An antibody Fv against a DUF4314 protein from Crocosphaera

The starting design was an antibody Fv of 232 residues that sat on its target, a DUF4314 domain-containing protein from Crocosphaera, almost entirely through its VH loops. All structures and binding effects described here were computed, not measured.

Target sequence: MNAEINRIKQKFPNGTRIELIALEDPYTKLKTGDTGTVDFVDDTGQIHMKWDTGSNLALIPGEDSFKIIEKPKSSTVL

Starting design: VH: QVQLVQSGAEVKKPGSSVKVSCKASGGTFRHSIISWVRQAPGQGLEWMGGIIVLYDIANYAQKFQGRVTITADESTSTAYMELSSLRSEDTAVYYCARTELRELYKGLDVWGKGTTVTVSS VL: QSVLTQPPSVSAAPGQKVTISCSGSSSNIGSHAVSWYQQLPGTAPKLLIYDNNKRPSGIPDRFSGSKSGTSATLGITGLQTGDEADYYCGTWDSSVSFAVVFGGGTKLTVL

Predicted structure:
């Protein structure tokens, strides 16, 4: 489990841009095609998001369908 | 809405085991972390352990390691906590509580009503 | 001994304000969202505050929370006799693997 969680953390660093394909949650207002930015991956392996819609709902790898649309940029702020 | 229904009160002898059930309704059970929290008479809350249902991975407080087993059955939406080698100080109310896997920041947002376990000779 | 430290009791008159402190460490409060739980006499705990300062639906705004560093605070204003309960802070602790840690609880008396 720890090795798999570390793999997820390496694949989805802070700033990664994600597009949602399908979510296994009947009560969410998130929809196919919504985009957001990865905040962090928690110690249970869930991908915490800052969705452009304002939602913070996390993604569950292996349950939800989603794709990376942009890798994180340098964290340089001017 | 998620509800947790626990099995009924139990009276046990020292040295025996108890297995408490926690049946979930509503929500998506496999996206839950089910925690077990006990409270002895007049005492505070004590986390015993929990299970990430989706991954079937349990973690236990060091105090209970070796005596407690936490399991889950997705087909019945039921989690179980079994405590072995019972002693009088194990007399307590045993709660199950749920955390949504997608929202760890919400903590234990749904609680069962508790199961009283009395250990007496 | 509880992992998080709370005062064992607080009291105040109806209509007044109290605060309840919760002190932890970098592996718990310092790294994770804090929740507060209310336990009315003879009942199960219920979530009162989550994510440091957010209220679940149905919890009035006279209940508030905050976090600074490795400490958290629950505030209760406009005290009512129905607020007499035990209050627990809780959070995840990542010092080993996932685990929940609680404060020892604070008994609120409304005189």
């Amino acid at each position: 489990m720890n090795a798999e969680i570390n793999r997820i953390k390496q694949k989805f660093p802070n700033g990664t841009r994600i597009e949602l394909i399908a979510l296994e949650d009947p009560y969410t207002k998130l929809k196919t095609g919504d985009t957001g930015t990865v905040d962090f991956v928690d110690d249970t392996g869930q991908i915490h998001m800052k969705w452009d819609t304002g939602s913070n709902l996390a993604l569950i790898p292996g349950e939800d369908s989603f794709k990376i649309i942009e890798k994180p940029k340098s964290s340089t702020v001017l | 809405q998620v509800q947790l229904v626990q099995s009924g009160a139990e009276v046990k002898k020292p040295g025996s085991s108890v297995k408490v059930s926690c049946k979930a309704s509503g929500g998506t059970f496999r996206h839950s972390i089910i925690s077990w929290v006990r409270q002895a008479p007049g005492q505070g809350l004590e986390w015993m352990g929990g299970i990430i249902v989706l991954y079937d991975i349990a973690n236990y407080a060091q105090k209970f390691q070796g005596r407690v087993t936490i399991t889950a059955d997705e087909s019945t939406s039921t989690a179980y906590m079994e405590l072995s080698s019972l002693r009088s100080e194990d007399t307590a109310v045993y709660y199950c509580a749920r955390t949504e896997l997608r929202e760890l920041y919400k903590g234990l947002d749904v609680w069962g009503k508790g199961t009283t376990v009395t250990v007496s000779s | 001994q509880s992992v998080l430290t709370q005062p064992p009791s607080v009291s105040a008159a109806p209509g007044q304000k109290v605060t309840i402190s919760c002190s932890g460490s970098s592996s718990n409060i310092g790294s994770h969202a804090v929740s507060w739980y209310q336990q009315l006499p003879g009942t199960a705990p219920k979530l009162l505050i989550y994510d440091n300062n957010k209220r679940p639906s149905g919890i009035p705004d006279r209940f508030s929370g905050s976090k600074s560093g490795t400490s958290a605070t629950l505030g209760i204003t406009g005290l009512q006799t129905g607020d007499e309960a035990d209050y627990y802070c809780g959070t995840w602790d990542s010092s080993v693997s996932f685990a929940v840690v609680f404060g020892g609880g604070t008994k609120l008396t409304v005189l």

Residues are numbered sequentially along each chain. In CDR-H1, VH Arg30 formed a salt bridge with target Glu63, and VH His31 hydrogen-bonded to that glutamate while resting on target Ile60. In CDR-H2, VH Ile52, Leu54 and Ile57 lay against target Thr44, Glu63 and Met1 respectively, and VH Tyr55 hydrogen-bonded to target Gln46. CDR-H3, from VH Leu101 to Leu104, covered a mixed acidic and aliphatic surface, while VL Phe98 touched target Thr44. This design was the first reference, the running best against which variants were judged.

The VH swaps Y55K+R102Y were predicted to weaken binding greatly. VH Arg102 had lain against target Leu23, Leu57, Ala58 and Ile60, hydrogen-bonded to the backbone of Glu24 and Ala58, and paired with Asp64. Tyrosine could not supply that charge, and the VH Tyr55 hydroxyl was removed at the same time. The variant had no reliable pose, so the loss could not be divided between the swaps.

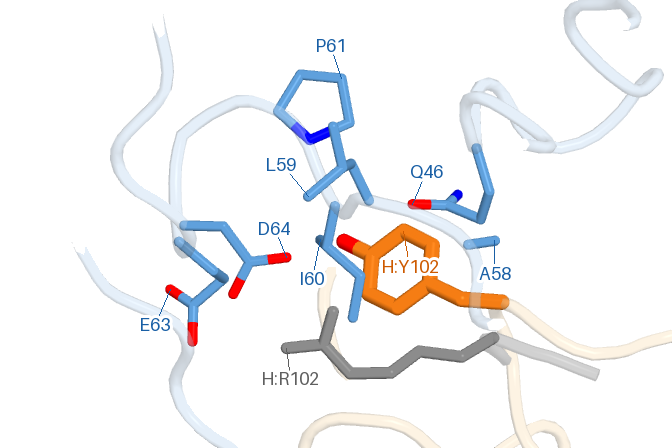
VH R102Y laid onto the reference pose near target Ala58, Ile60 and Asp64, with the old side chain gray, the new one orange and target residues blue. Each close-up shows one of several predicted models, with close polar atoms joined by dashes; the text goes by what most predictions agree on, which may be fewer bonds.

VH L104P+Y105R was a probable impairment. VH Leu104 had rested on target Asp42, whereas VH Tyr105 had no persistent partner. Proline shortens the side chain and restricts the backbone, either of which might have disturbed CDR-H3, but the variant could not be placed with confidence.

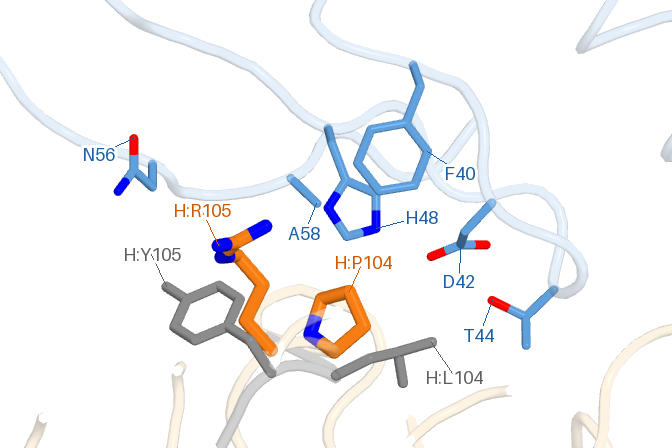
VH L104P+Y105R, with target residues including Phe40, Asp42, His48 and Asn56.

VH Y105R alone was expected to leave the complex about as strong as before, and it was not kept. Neither tyrosine nor arginine held a lasting contact there. This pointed to proline as the likely cause of the preceding loss.

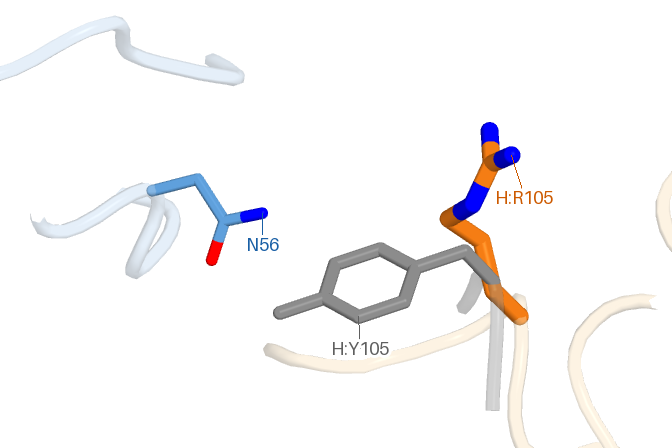
VH Y105R, with target Asn56.

Following VH L104I + VL S95T, predicted binding was enhanced, and the variant became the reference. VH Ile104 lay against target Asp42 as leucine had, and VL position 95 engaged the target in neither form. Elsewhere, VH Arg30 lost its packing against target Glu63, as did VH Leu101 against target Ile60. These contacts did not explain the gain or assign it to either swap.

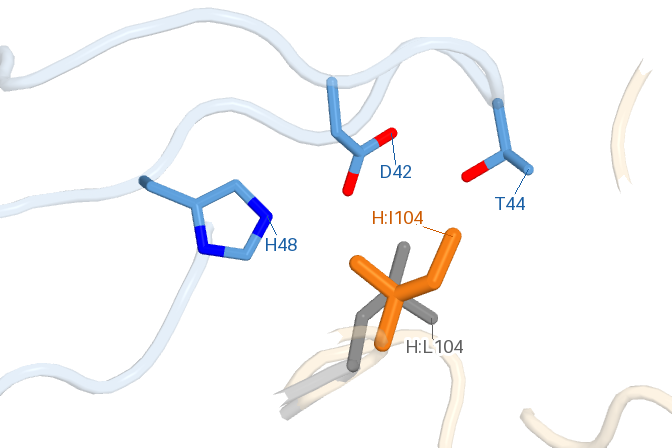
VH L104I, with target Asp42, Thr44 and His48.

In VH, T28L+Y55S+I104G weakened modelled binding sharply. VH Thr28 had only grazed target Pro26, but the other swaps cut back side chains with definite partners. Serine was probably too short to reach target Gln46, and glycine left no side chain to lay against target Asp42. No trustworthy pose emerged to test either explanation.

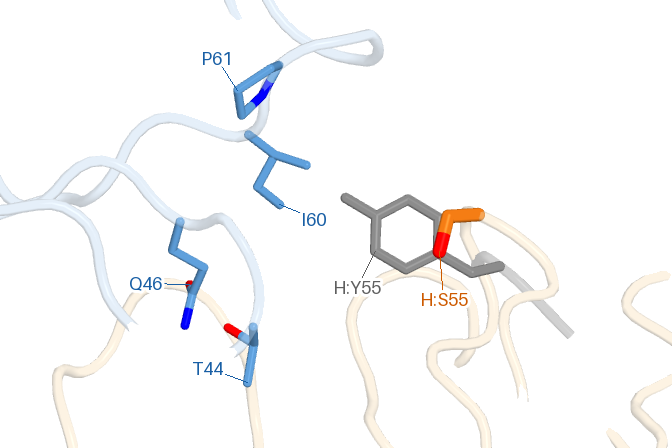
VH Y55S, with target Thr44, Gln46, Ile60 and Pro61.

VH H31Y was a probable improvement and was carried forward. Histidine had touched target Glu24 and Ile60 and hydrogen-bonded to Glu63. Tyrosine kept the Ile60 contact and the hydrogen bond, and lay against Glu63 in place of Glu24. The larger ring with its polar tip apparently suited this junction of aliphatic and acidic residues, even though VH Arg30 lost a salt bridge it had made to target Glu24 in the reference.

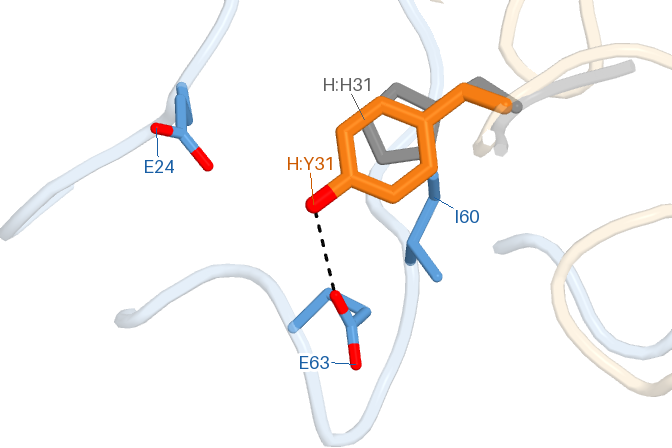
VH H31Y, with target Glu24, Ile60 and Glu63.

VH G27S was expected to leave the complex essentially unchanged, and the reference stood. Glycine had brushed target Tyr27, and serine made no stable contact, so little seemed to depend on that touch.

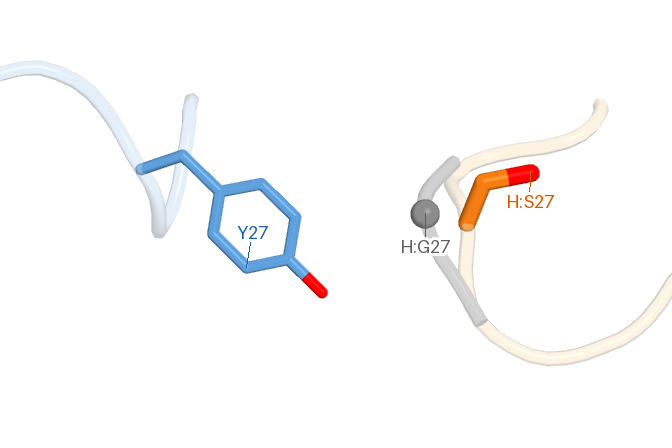
VH G27S, with target Tyr27.

Following VH L101I, computed binding was greatly reduced. Leucine touched target Gln46 and Ile60 in this reference, and so did isoleucine, but the neighbouring VH Arg102 lost its hydrogen bond to the backbone of target Glu24. Moving the side-chain branch closer to the main chain may have shifted the loop and the arginine with it. A swap that had been accommodated at VH position 104 was thus costly three residues away.

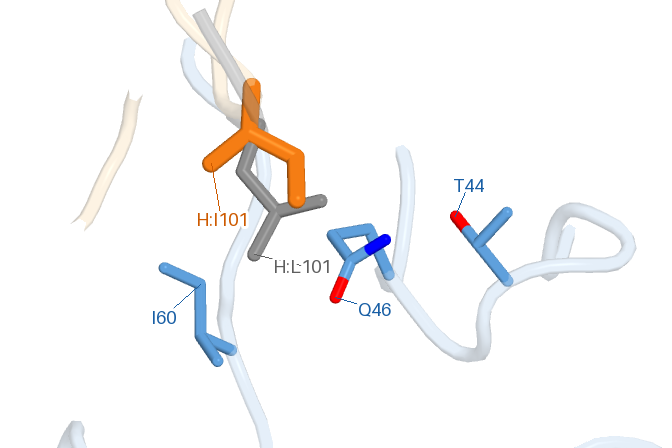
VH L101I, with target Thr44, Gln46 and Ile60.

The VH pair R30N+R102F was predicted to weaken binding severely. It removed two positive charges, one paired with target Glu63 and the other with target Asp64. Phenylalanine offered a nonpolar surface but none of the side-chain hydrogen bonding of VH Arg102. Lost charge pairing was a plausible cause, although the variant's placement was too uncertain to show it.

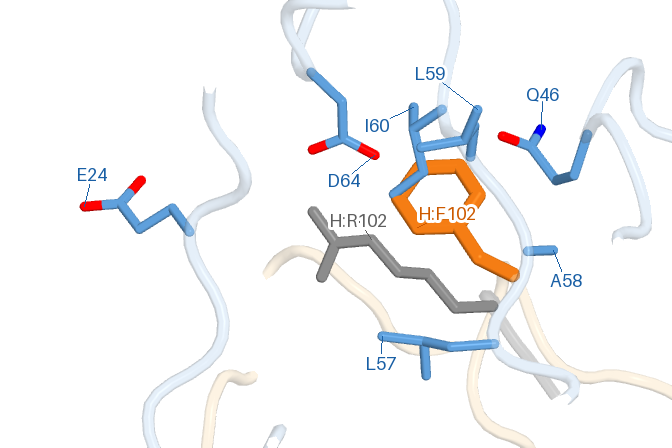
VH R102F laid onto the reference pose, with target residues including Glu24, Leu57, Ile60 and Asp64.

VH G27I+Y31V+R102N was a probable impairment, and a large one, with no dependable pose. Valine could not keep the hydrogen bond from VH Tyr31 to target Glu63, and isoleucine added bulk near target Tyr27. Asparagine, though polar, lacked the reach and charge with which VH Arg102 had met target Asp64. Any of the three might have contributed.

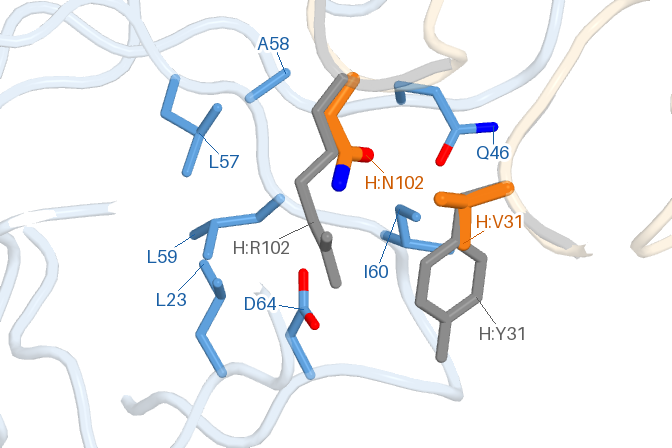
VH Y31V+R102N laid onto the reference pose, with target residues including Leu23, Leu57, Ile60 and Asp64.

VH I57T+E100N was expected to strengthen the complex, and it became the reference. VH Glu100 had sat close to target Asp25, and asparagine removed that pairing of like charges without making a firm contact of its own. VH Thr57 only skimmed target Met1, where isoleucine had packed, and VH Arg102 lost its packing against target Ala58. Relief of repulsion was the more natural explanation, but neither swap was tried alone.

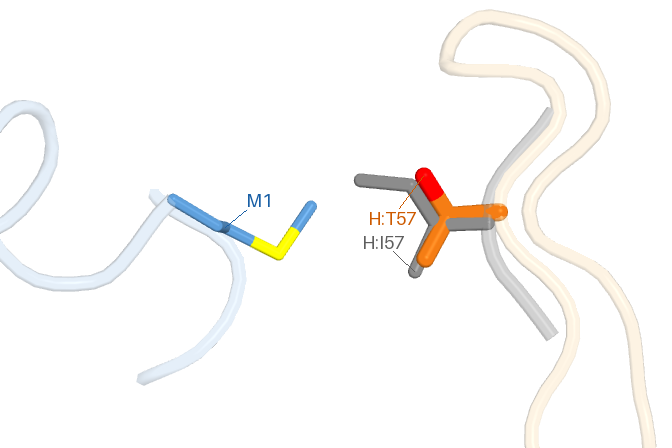
VH I57T, with target Met1.

Following VH Y31P+R102Q, predicted binding fell steeply, and the Fv could not be positioned reliably. Proline removed the aromatic ring and hydroxyl that had met target Ile60 and Glu63. Glutamine could still donate hydrogen bonds, but it was shorter than arginine and could form no salt bridge with target Asp64.

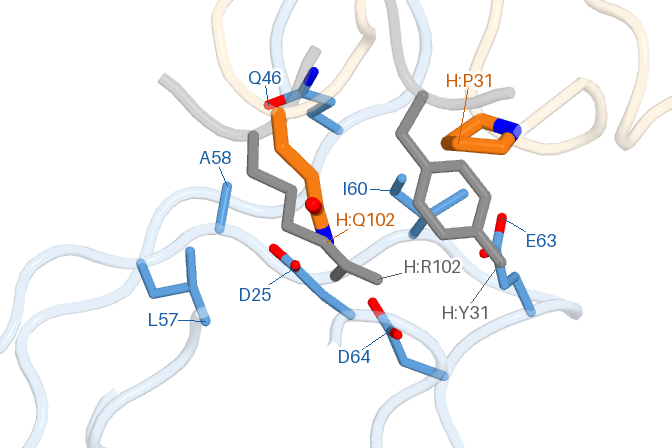
VH Y31P+R102Q, with target residues including Ala58, Ile60, Glu63 and Asp64.

In VH, S32N left modelled binding much as it was and was not adopted. Neither side chain engaged the target. VH Arg30 gained a salt bridge to target Glu24 and VH Tyr105 settled against target His48, but these added contacts brought no clear benefit.

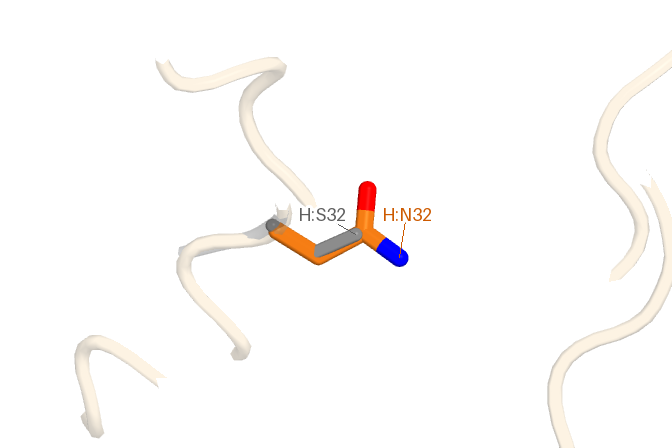
VH S32N, with no target residue near enough to be drawn.

VH Y55F+L101G amounted to a probable large impairment. Both original side chains had met target Gln46, tyrosine through a hydrogen bond and leucine through packing, and the tyrosine had also touched target Met1. Losing the hydroxyl and the leucine side chain together may have left Gln46 without partners, though no convincing pose was obtained.

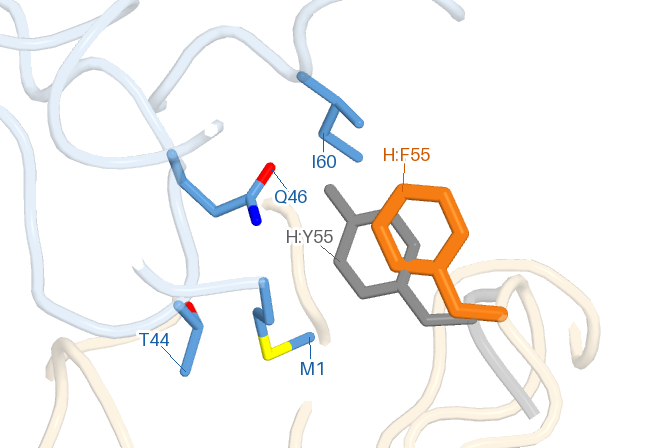
VH Y55F laid onto the reference pose, with target Met1, Thr44, Gln46 and Ile60.

VH R30K+L54Q+Y105H was expected to weaken the complex greatly. VH Lys30 kept the salt bridge to target Glu63, and VH Gln54 still lay against that residue while adding a hydrogen bond. VH His105 gave up only faint contacts with target His48 and Asn56, and VH Leu101 regained target Ile60. The contacts did not account for so large a loss.

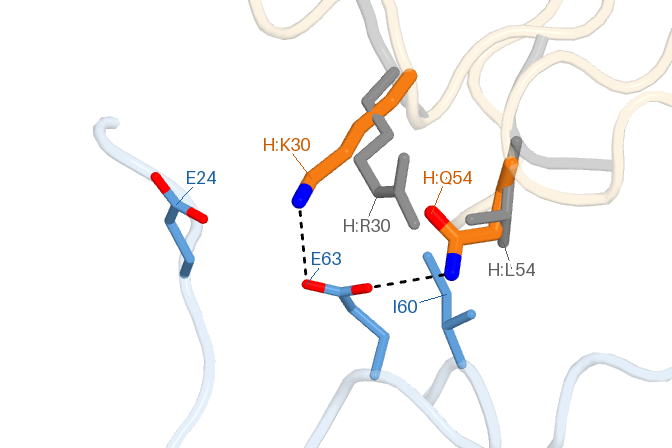
VH R30K+L54Q, with target Glu24, Ile60 and Glu63.

Following VH Y105R, now made on the current reference, computed binding was practically unaltered, and the swap was not kept. Glancing contacts with target His48 and Asn56 gave way to an equally light one with Phe40, as suited a position at the rim of the interface.

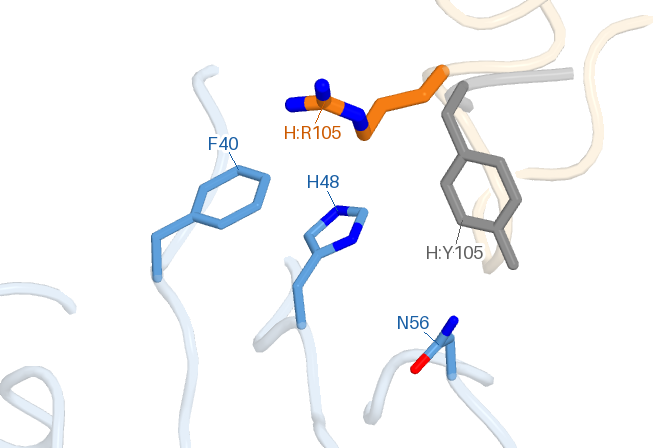
VH Y105R, with target Phe40, His48 and Asn56.

Together, VH S32N+Y105R + VL W92N were predicted to strengthen binding, and all three were carried forward. VH position 32 and VL position 92 had no lasting target contact before or after, VH Arg105 grazed target Phe40, and VH Arg30 gained the salt bridge to target Glu24. That bridge had also appeared with VH S32N alone, without benefit. Since each VH swap had been neutral singly, the gain presumably came from VL W92N or from the combination, by a route the contacts did not reveal.

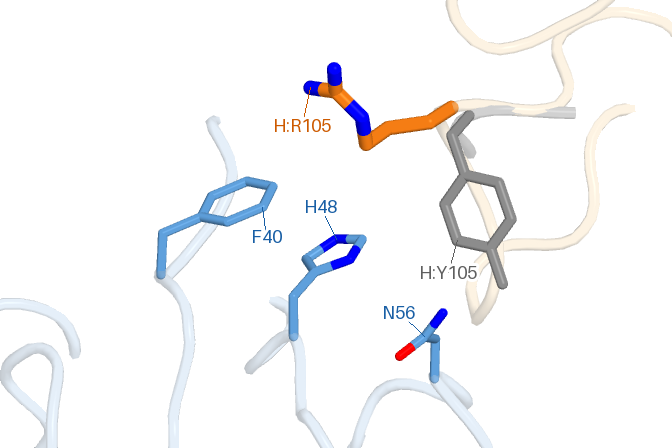
VH Y105R within the combined variant, with target Phe40, His48 and Asn56.

This variant was the best overall, with a confidently modelled interface and far better predicted binding than the start. It carried VH H31Y+S32N+I57T+E100N+L104I+Y105R and VL W92N+S95T. In its model, the backbones of VH Gln1 and Gly27 also hydrogen-bonded to target Tyr27.

Final design: VH: QVQLVQSGAEVKKPGSSVKVSCKASGGTFRYNIISWVRQAPGQGLEWMGGIIVLYDTANYAQKFQGRVTITADESTSTAYMELSSLRSEDTAVYYCARTNLREIRKGLDVWGKGTTVTVSS VL: QSVLTQPPSVSAAPGQKVTISCSGSSSNIGSHAVSWYQQLPGTAPKLLIYDNNKRPSGIPDRFSGSKSGTSATLGITGLQTGDEADYYCGTNDSTVSFAVVFGGGTKLTVL

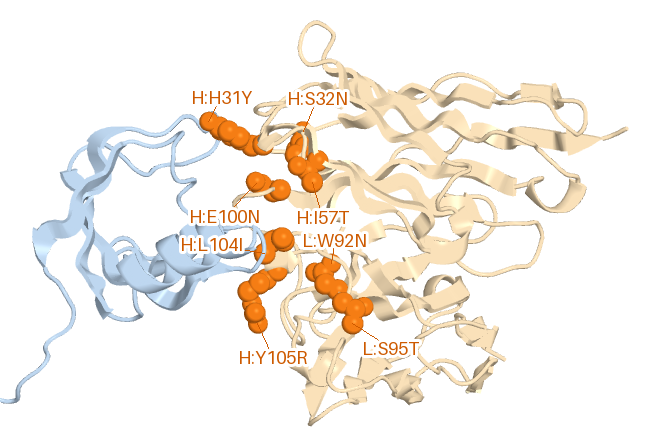
The whole final complex, with the target pale blue, the binder pale orange and side chains that differ from the start shown as orange spheres.

The predictions favored a binder that met this target's carboxylates with positive charges and hydrogen-bond donors while covering the aliphatic residues between them. Arginine at VH 102 did both, lying along target Leu23, Leu57 and Ile60 and pairing with Asp64. Around target Glu63, the favored set was arginine at VH 30, tyrosine at VH 31 and leucine at VH 54, with the tyrosine the only gain traced to a single swap. Target Gln46 was best served by VH Tyr55 and Leu101, while VH Ile52, Glu103 and Ile104 covered target Thr44, Leu57 and Asp42. A neutral residue at VH 100, near target Asp25, appeared preferable to an acidic one.

The predictions argued most directly against isoleucine at VH 101 and, by inference, proline at VH 104. Every variant that replaced VH Arg102, Tyr55 or Arg30 also fared far worse, although each carried other swaps. There was more freedom at the edges, where serine at VH 27, asparagine at VH 32 and arginine at VH 105 each left predicted binding about the same.